Edits to a nanobody directed at CsiV

The target was the peptidoglycan-binding protein CsiV from Panacagrimonas.

Target sequence: MKSASVSRWSPCFLSLVLLLASTCAHAETWRVDLIVFRFLGGIDERGRLPQAPGLAGAIELDNASALSAAGITVLPDADFGLNDQWSKLKSSPQFKPLIRIAWTQNDPPVENGPRLHLMAGSKLKIRDEQGLGEREFQEVDGTVALHLGRFLHLDAAMIFTSPGEPAQSWMLSESRKMRSEELHHLDSPRLGLITKVSKWGPGLTSTVPAATP

Starting nanobody sequence: QVQLQESGGGLVQAGGSLRLSCAASGHTSSVANMGWFRQAPGKEREFVGAIFLLFEITSYADSVKDRFTISRDNAKNTVYLEMNNLKPEDTAVYYCAAGQRSSSNLRRSPSYDYWGQGTQVTVSS

The predicted pose of the binder on its target:
């Protein structure tokens, strides 16, 4: 509980008679807006052998019960934020936008927040150099998670895999301390991630412009 | 083939302000990030701040956060470092740097491909 008032619904009803907009002391809900994008230029930094992310316990975006159990609501496309950034990425010759998403999350845990599985691009079939056959990889694949200890953190573990010769993977792997309402850029050799976290709720949330379809 | 020219350094009293400029020329459309670094005598070069140009997202070293601000004049291909509430420990040669692409850590010198010559900032007590 982060507000100065009582967090029970019963006190909220009594207070609501006198003050309609701001009297409830209840769980804090946070909104995350996030874009994953790729650099289109060459980079000298070598990748690793193709890798898949660890997805044990990760929540699929079409798994409504798991999302609800984690206190997560994925917003509809029309309500996604970061419109200016998305437009700039779409028009840039240096970058390719890959993923845009927004969600709300009740009471992010102190550590190891629920991980959302994000993916983009093609499925790739890559020959194993040891001759054990072909393996499938998602071109862009990984997880993001929000948690709130003393500070908000966004954990990102995203992998880009290229089918070239040799096939290679590069990682964006970071736990970033977030400031509310601030746009953050997480950087890596092939992937970039921009994100903003804001408070969500009646009278407590900074306005984030809705995405236009 | 990017050239960087710093300007605006000089002598200033403690508590004062100074604005550094970094003008970029040449093949500037390929520049994705710009950074400011500084080096005091007898010390290693240290990160001051950086800007990701497409979104103008800035980041700063803890020692200068809330006192220094990076901004951009897109029309002039110029990035500024506004330094407020200067302290004697801010005395250093300040370098502008530019990188053609993102790398895994914009706080590190190897992430930048081009460097200016530096400009001296001296903060008297």
């Amino acid at each position: 509980m982060k507000s100065a008032s009582v967090s029970r619904w019963s006190p909220c009803f009594l207070s609501l008679v006198l003050l309609l907009a701001s009297t409830c002391a209840h769980a804090e809900t946070w909104r995350v807006d996030l874009i994953v994008f790729r650099f289109l230029g060459g980079i000298d930094e070598r990748g690793r052998l193709p890798q898949a992310p660890g997805l044990a316990g990760a929540i699929e975006l079409d798994n409504a019960s798991a999302l609800s159990a984690a206190g997560i609501t994925v917003l509809p496309d029309a309500d996604f934020g970061l419109n200016d950034q998305w437009s700039k990425l779409k028009s840039s010759p240096q970058f390719k936008p890959l993923i845009r998403i927004a969600w709300t999350q009740n009471d992010p845990p102190v550590e190891n927040g629920p991980r959302l599985h994000l993916m983009a691009g093609s499925k790739l079939k890559i020959r194993d150099e040891q001759g054990l056959g072909e393996r499938e990889f998602q071109e862009v694949d990984g997880t993001v998670a929000l948690h709130l200890g003393r500070f908000l953190h966004l954990d990102a573990a995203m992998i880009f895999t290229s089918p070239g010769e040799p096939a290679q993977s590069w990682m964006l792997s970071e736990s970033r301390k977030m400031r509310s309402e601030e746009l953050h850029h997480l950087d890596s050799p092939r992937l970039g991630l921009i994100t903003k976290v804001s408070k969500w709720g009646p009278g407590l949330t900074s306005t984030v412009p809705a995405a236009t379809p | 083939q990017v050239q960087l020219q710093e300007s605006g350094g000089g002598l200033v009293q403690a508590g004062g302000s100074l604005r550094l400029s970094c003008a970029a020329s040449g093949h500037t459309s390929s520049v994705a990030n710009m950074g400011w670094f500084r080096q005091a005598p007898g010390k290693e070069r240290e990160f001051v701040g950086a800007i990701f140009l497409l979104f103008e997202i800035t980041s700063y070293a803890d020692s200068v956060k809330d006192r220094f601000t990076i901004s951009r004049d897109n029309a002039k291909n110029t990035v500024y470092l506004e330094m407020n509430n200067l302290k004697p420990e801010d005395t250093a040669v300040y370098y502008c740097a530019a990188g053609q692409r993102s790398s895994s850590n914009l706080r590190r010198s190897p992430s930048y491909d081009y460097w200016g010559q530096g400009t001296q900032v001296t903060v008297s007590s």

All structures and effects on binding were computational predictions; none was measured.

Round 1. Next to the starting design, the initial reference, the variant with leucine 54 to glutamine in CDR2 was predicted to bind worse. Leu54 had rested against target Lys88, Leu89 and Phe95, whereas glutamine kept only Phe95. Although binder Ile57 gained contact with target Ile194, a polar amide at 54 probably suited its largely nonpolar surroundings poorly.

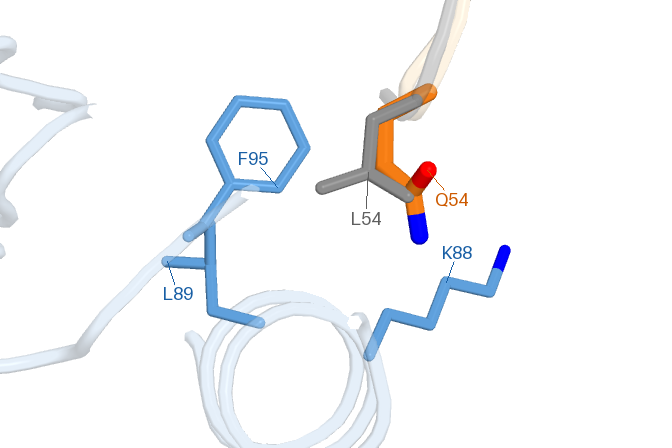
Leucine 54 to glutamine, with the old side chain gray, the new one orange and target Lys88, Leu89 and Phe95 blue. Here and below, any dashes link polar atoms that lie close in one sampled model; the text goes by what most predictions agree on, which may be fewer bonds.

Round 2. Asparagine 105 to leucine in CDR3, modelled against the target, gave essentially no change in affinity. Asparagine had only grazed target Asp187, and leucine lay against it more fully. A hydrocarbon presumably gained little beside a charged residue, and the reference was kept.

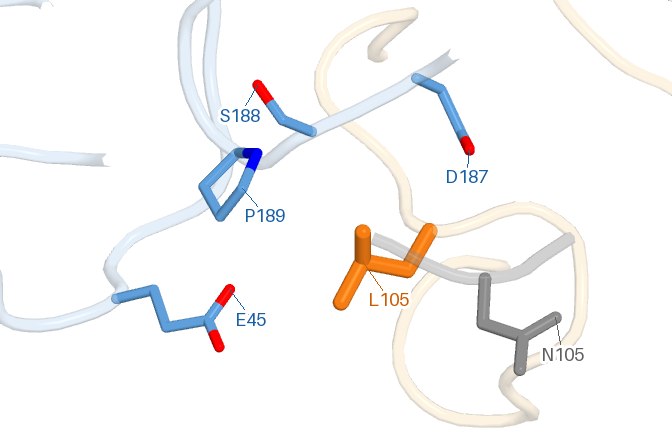
Asparagine 105 to leucine, with target Glu45, Asp187, Ser188 and Pro189.

Round 3. Leucine 54 to methionine in CDR2 was expected to leave binding about as it was. Methionine met target Lys88, Leu89 and Phe95 just as leucine had, suggesting that nonpolar character mattered more here than exact shape. The edit was not adopted.

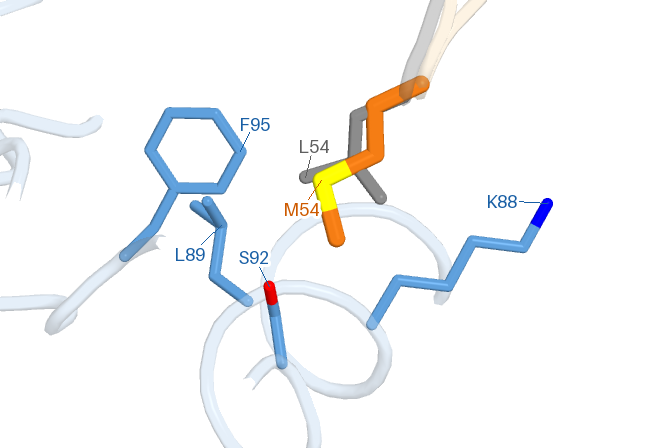
Leucine 54 to methionine, with target Lys88, Leu89, Ser92 and Phe95.

Round 4. Phenylalanine 55 to tyrosine in CDR2 was evaluated, and this binder was predicted to bind far more weakly than the reference. Phe55 had nestled among target Phe37, Gln85, Lys88, Leu89 and Ile194, but the variant could not be placed reliably. The added hydroxyl may have lacked room or a hydrogen-bonding partner. The reference stood.

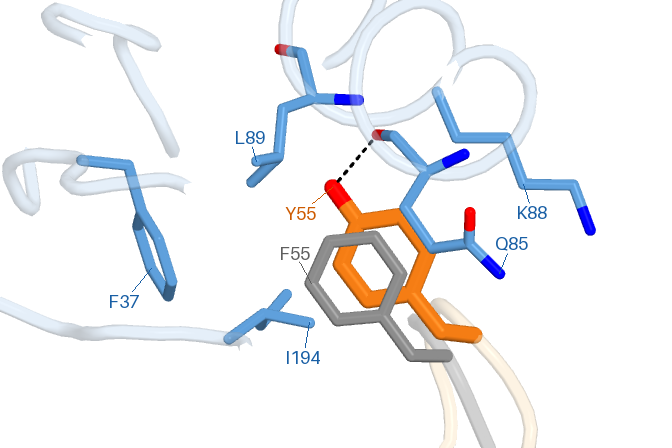
Phenylalanine 55 to tyrosine, with target Phe37, Gln85, Lys88, Leu89 and Ile194.

Round 5. Compared with the reference, the variant with serine 30 to isoleucine in CDR1 and arginine 101 to lysine in CDR3 was predicted to bind about equally well. Either residue at 30 only brushed target Gln94. Arg101 had hydrogen-bonded to the backbone of target Gly42 and leaned on Ile43, while lysine merely skimmed target Phe39 and Asp44. The arginine contacts thus appeared dispensable, and neither edit was retained.

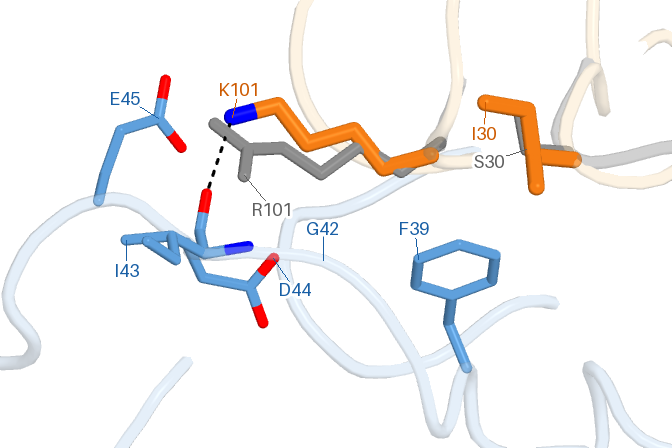
Serine 30 to isoleucine and arginine 101 to lysine, with target Phe39, Gly42, Ile43 and Asp44.

Round 6. Phenylalanine 55 to glutamate in CDR2, with serine 102 to phenylalanine in CDR3, gave a large loss in computed affinity. Phe55 had occupied a mostly hydrophobic site, and Ser102 had touched target Phe39 and hydrogen-bonded to Asp187. No dependable arrangement emerged for the variant, which was discarded. A buried charge at 55, crowding at 102, or both could have been responsible.

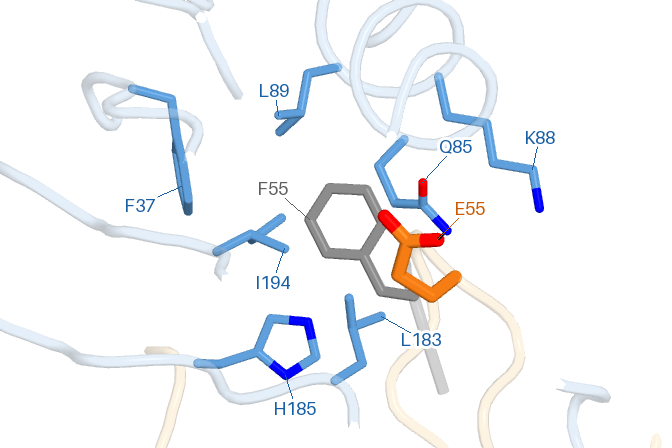
Phenylalanine 55 to glutamate, with target Phe37, Gln85, Lys88, Leu89 and Ile194.

Round 7. Phenylalanine 55 to leucine in CDR2 was expected to improve binding greatly. Leucine gave up target Phe37 but kept Gln85, Lys88, Leu89 and Ile194. Binder Phe52 and Ile57 now also reached target Ile194, and framework Lys65 formed a salt bridge with target Glu182. The smaller side chain may have let the whole loop settle more closely. This variant became the reference.

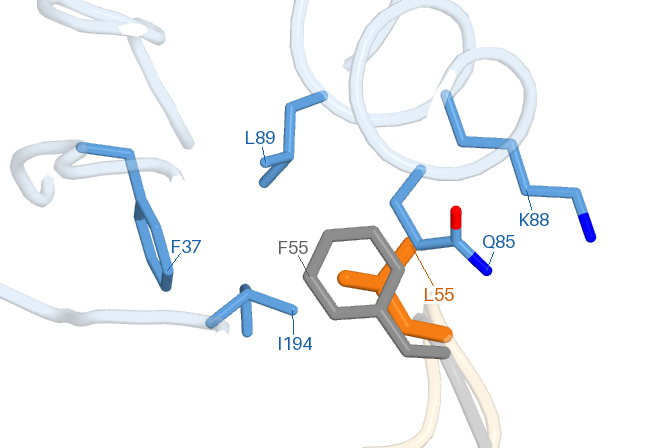
Phenylalanine 55 to leucine, with target Phe37, Gln85, Lys88, Leu89 and Ile194.

Round 8. Isoleucine 57 to threonine in CDR2 produced a binder predicted to bind much more weakly than the reference. Threonine kept target Leu183 and His185, adding a hydrogen bond to the latter, but lost His184 and Ile194. Binder Ser29, Phe52 and Lys65 also lost their respective links to target Gln94, Ile194 and Glu182. The new polar contacts, including a backbone hydrogen bond from binder Leu106 to target Asp187, apparently could not compensate. Ile57 was kept.

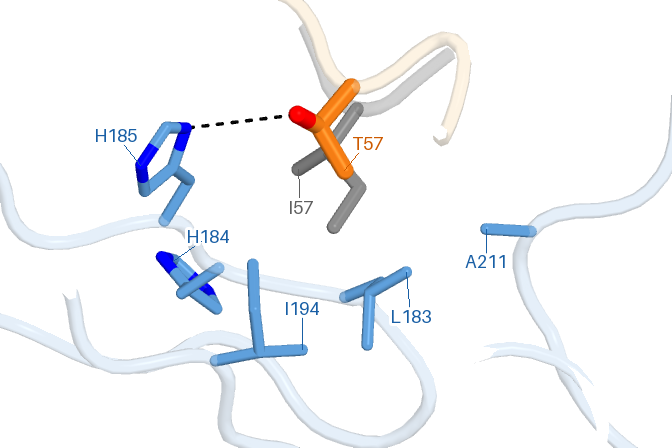
Isoleucine 57 to threonine, with target Leu183, His184, His185 and Ile194.

Round 9. Next to the reference, the variant with serine 29 to aspartate in CDR1 and leucine 55 to glycine in CDR2 was predicted to bind far worse. The Ser29 backbone had hydrogen-bonded to target Gln94, and Leu55 had lain among target Gln85, Lys88, Leu89 and Ile194; the variant's placement was uncertain. Removing the leucine side chain plausibly left a gap and loosened the loop, although the aspartate may have contributed. Both edits were dropped.

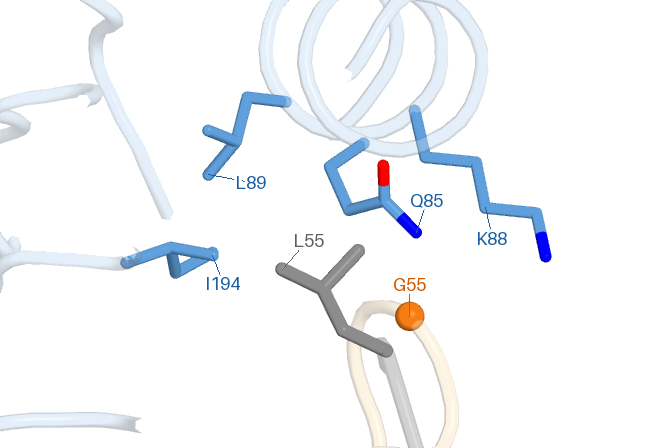
Leucine 55 to glycine, with target Gln85, Lys88, Leu89 and Ile194.

Round 10. Serine 102 to glycine in CDR3, modelled against the target, gave a gain in affinity. Serine had contacted target Phe39 and hydrogen-bonded to Asp187 and the Ser188 backbone, whereas glycine only brushed these residues and Pro189. A backbone hydrogen bond to target Gln94 also shifted from binder Ser29 to Ser30. The contacts did not explain the gain, though glycine may have eased the loop's conformation. The edit was carried forward.

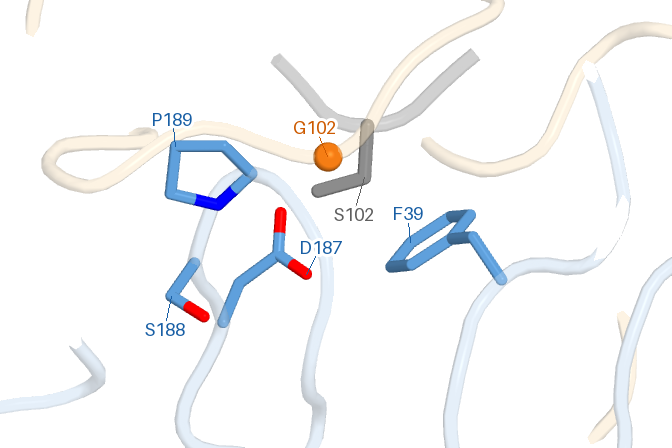
Serine 102 to glycine, with target Phe39, Asp187, Ser188 and Pro189.

Round 11. Glycine 102 to valine and serine 104 to leucine, both in CDR3, were together expected to weaken binding greatly. Valine pressed on target Phe39, while Leu104 grazed Asp187 and lost serine's light contact with Ser188 and Pro189. Between the edits, binder Ser103 lost its backbone hydrogen bonds to target Asp187 and Ser188, suggesting that added bulk displaced the loop. Binder Ser30 also released target Gln94. The reference was unchanged.

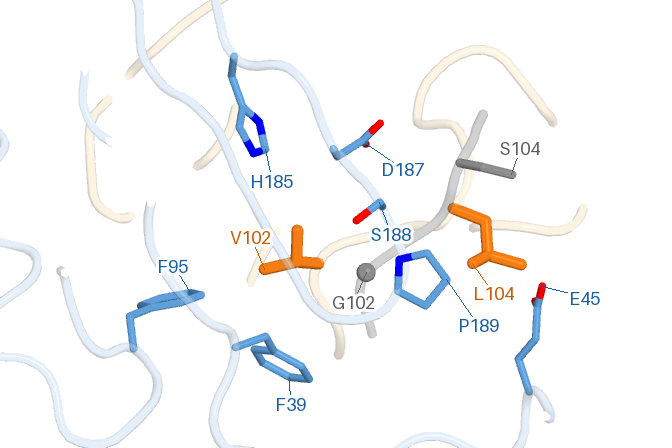
Glycine 102 to valine and serine 104 to leucine, with target Phe39, Asp187, Ser188 and Pro189.

Round 12. Serine 30 to aspartate in CDR1 and leucine 54 to isoleucine in CDR2 were evaluated together, and predicted binding was about as strong as that of the reference. Asp30 kept the backbone hydrogen bond to target Gln94, and binder Ser29 added another. Ile54 lost target Ser92 but held Lys88, Leu89 and Phe95, consistent with a site that accepted several nonpolar shapes. Neither edit was adopted.

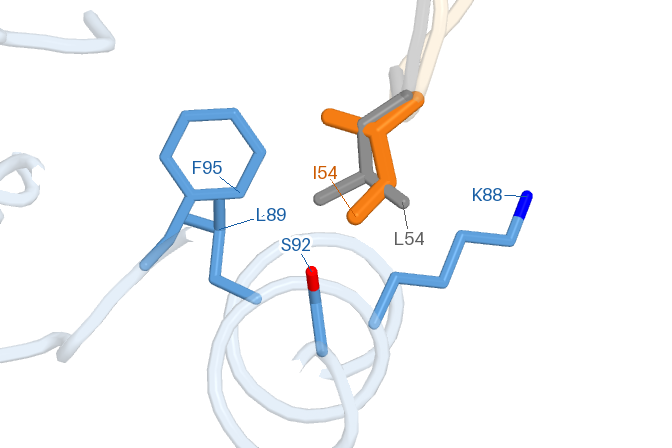
Leucine 54 to isoleucine, with target Lys88, Leu89, Ser92 and Phe95.

Round 13. Relative to the reference, the variant with alanine 32 to isoleucine in CDR1 and glutamine 100 to serine in CDR3 was predicted to bind better. Alanine had reached only target Phe39, whereas isoleucine spanned Phe39 and Phe95. Binder Asn33 gained a hydrogen bond to target Asp187, and the bond to target Gln94 returned from binder Ser30 to Ser29. Neither residue at 100 engaged the target consistently. Fuller coverage of the aromatic rings was a plausible cause, but the edits were not tested separately. Both entered the reference.

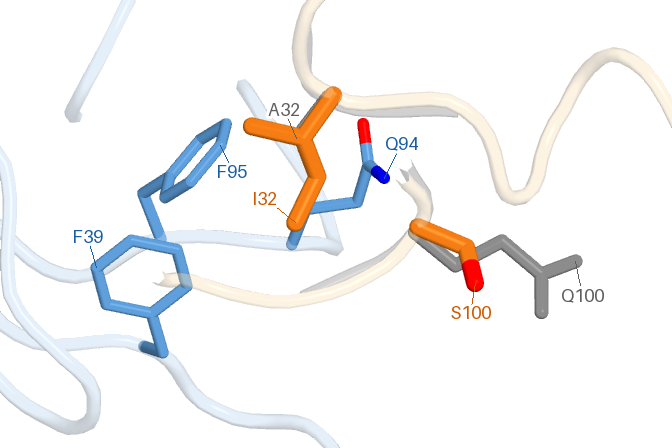
Alanine 32 to isoleucine and glutamine 100 to serine, with target Phe39, Gln94 and Phe95.

Round 14. Leucine 55 to threonine in CDR2 gave no appreciable change in computed affinity. Threonine kept target Gln85 but lost Lys88, Leu89 and Ile194, and binder Phe52 also parted from target Ile194. The thinner contacts left this tolerance unexplained. Leu55 remained in the reference.

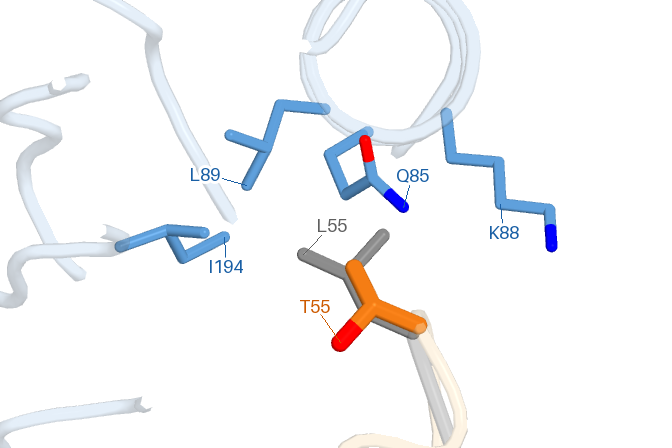
Leucine 55 to threonine, with target Gln85, Lys88, Leu89 and Ile194.

Round 15. Phenylalanine 52 to isoleucine in CDR2, with glycine 102 to glutamine in CDR3, was expected to weaken binding severely. Phe52 had contacted target Phe37, Phe95, His185 and Ile194, of which isoleucine kept only His185. Gln102 met target Phe39 and Pro189 more fully than glycine had and hydrogen-bonded to the Ser188 backbone. Binder Ser104 and Leu106 gained contacts, but binder Asn33 and Ser103 lost their hydrogen bonds to target Asp187. Either the missing ring or the bulk at 102 could have been at fault, and both edits were rejected.

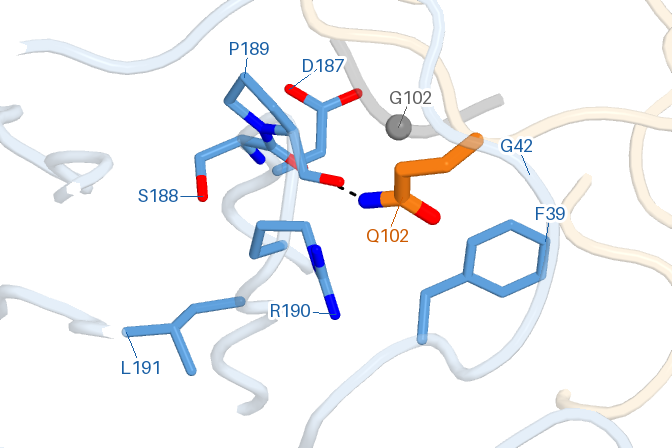
Glycine 102 to glutamine, with target Phe39, Asp187, Ser188 and Pro189.

The best design was the reference established in round 13, which was predicted to bind far better than the start and had a confidently modelled interface. It carried alanine 32 to isoleucine, phenylalanine 55 to leucine, glutamine 100 to serine and serine 102 to glycine.

Final sequence: QVQLQESGGGLVQAGGSLRLSCAASGHTSSVINMGWFRQAPGKEREFVGAIFLLLEITSYADSVKDRFTISRDNAKNTVYLEMNNLKPEDTAVYYCAAGSRGSSNLRRSPSYDYWGQGTQVTVSS

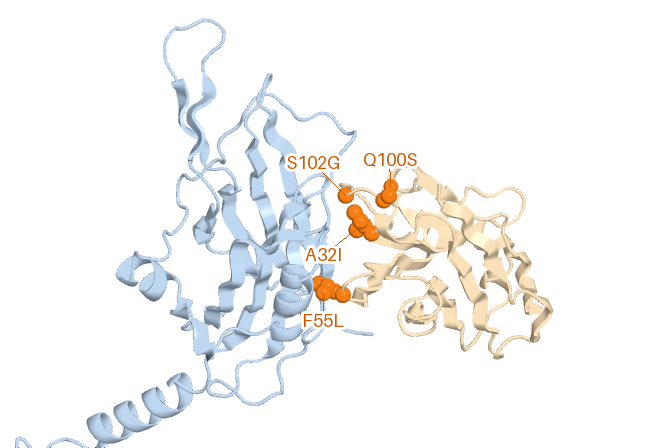
The final complex, with the target pale blue, the binder pale orange and side chains differing from the start as orange spheres.

Overall, the predictions favored a nonpolar binder face over target Phe37, Phe39, Leu89, Phe95, Leu183 and Ile194. It comprised an aromatic ring at binder position 52, leucine or a similar nonpolar residue at 54, a compact side chain at 55 (leucine, or equally threonine), and isoleucines at 57 and 32, although the evidence for 32 and 52 came only from paired edits. Beside it, they favored glycine at 102, with the binder's Ser103 backbone bonded to target Asp187 and Ser188. Framework Lys65 and Asp66 added salt bridges to target Glu182 and Arg179, respectively, but were never edited. The predictions disfavored polar replacements at 54 and 57 and aromatic rings at 55, especially tyrosine. Less certainly, since those edits came in pairs, they also argued against glutamate or glycine at 55 and anything larger than serine at 102.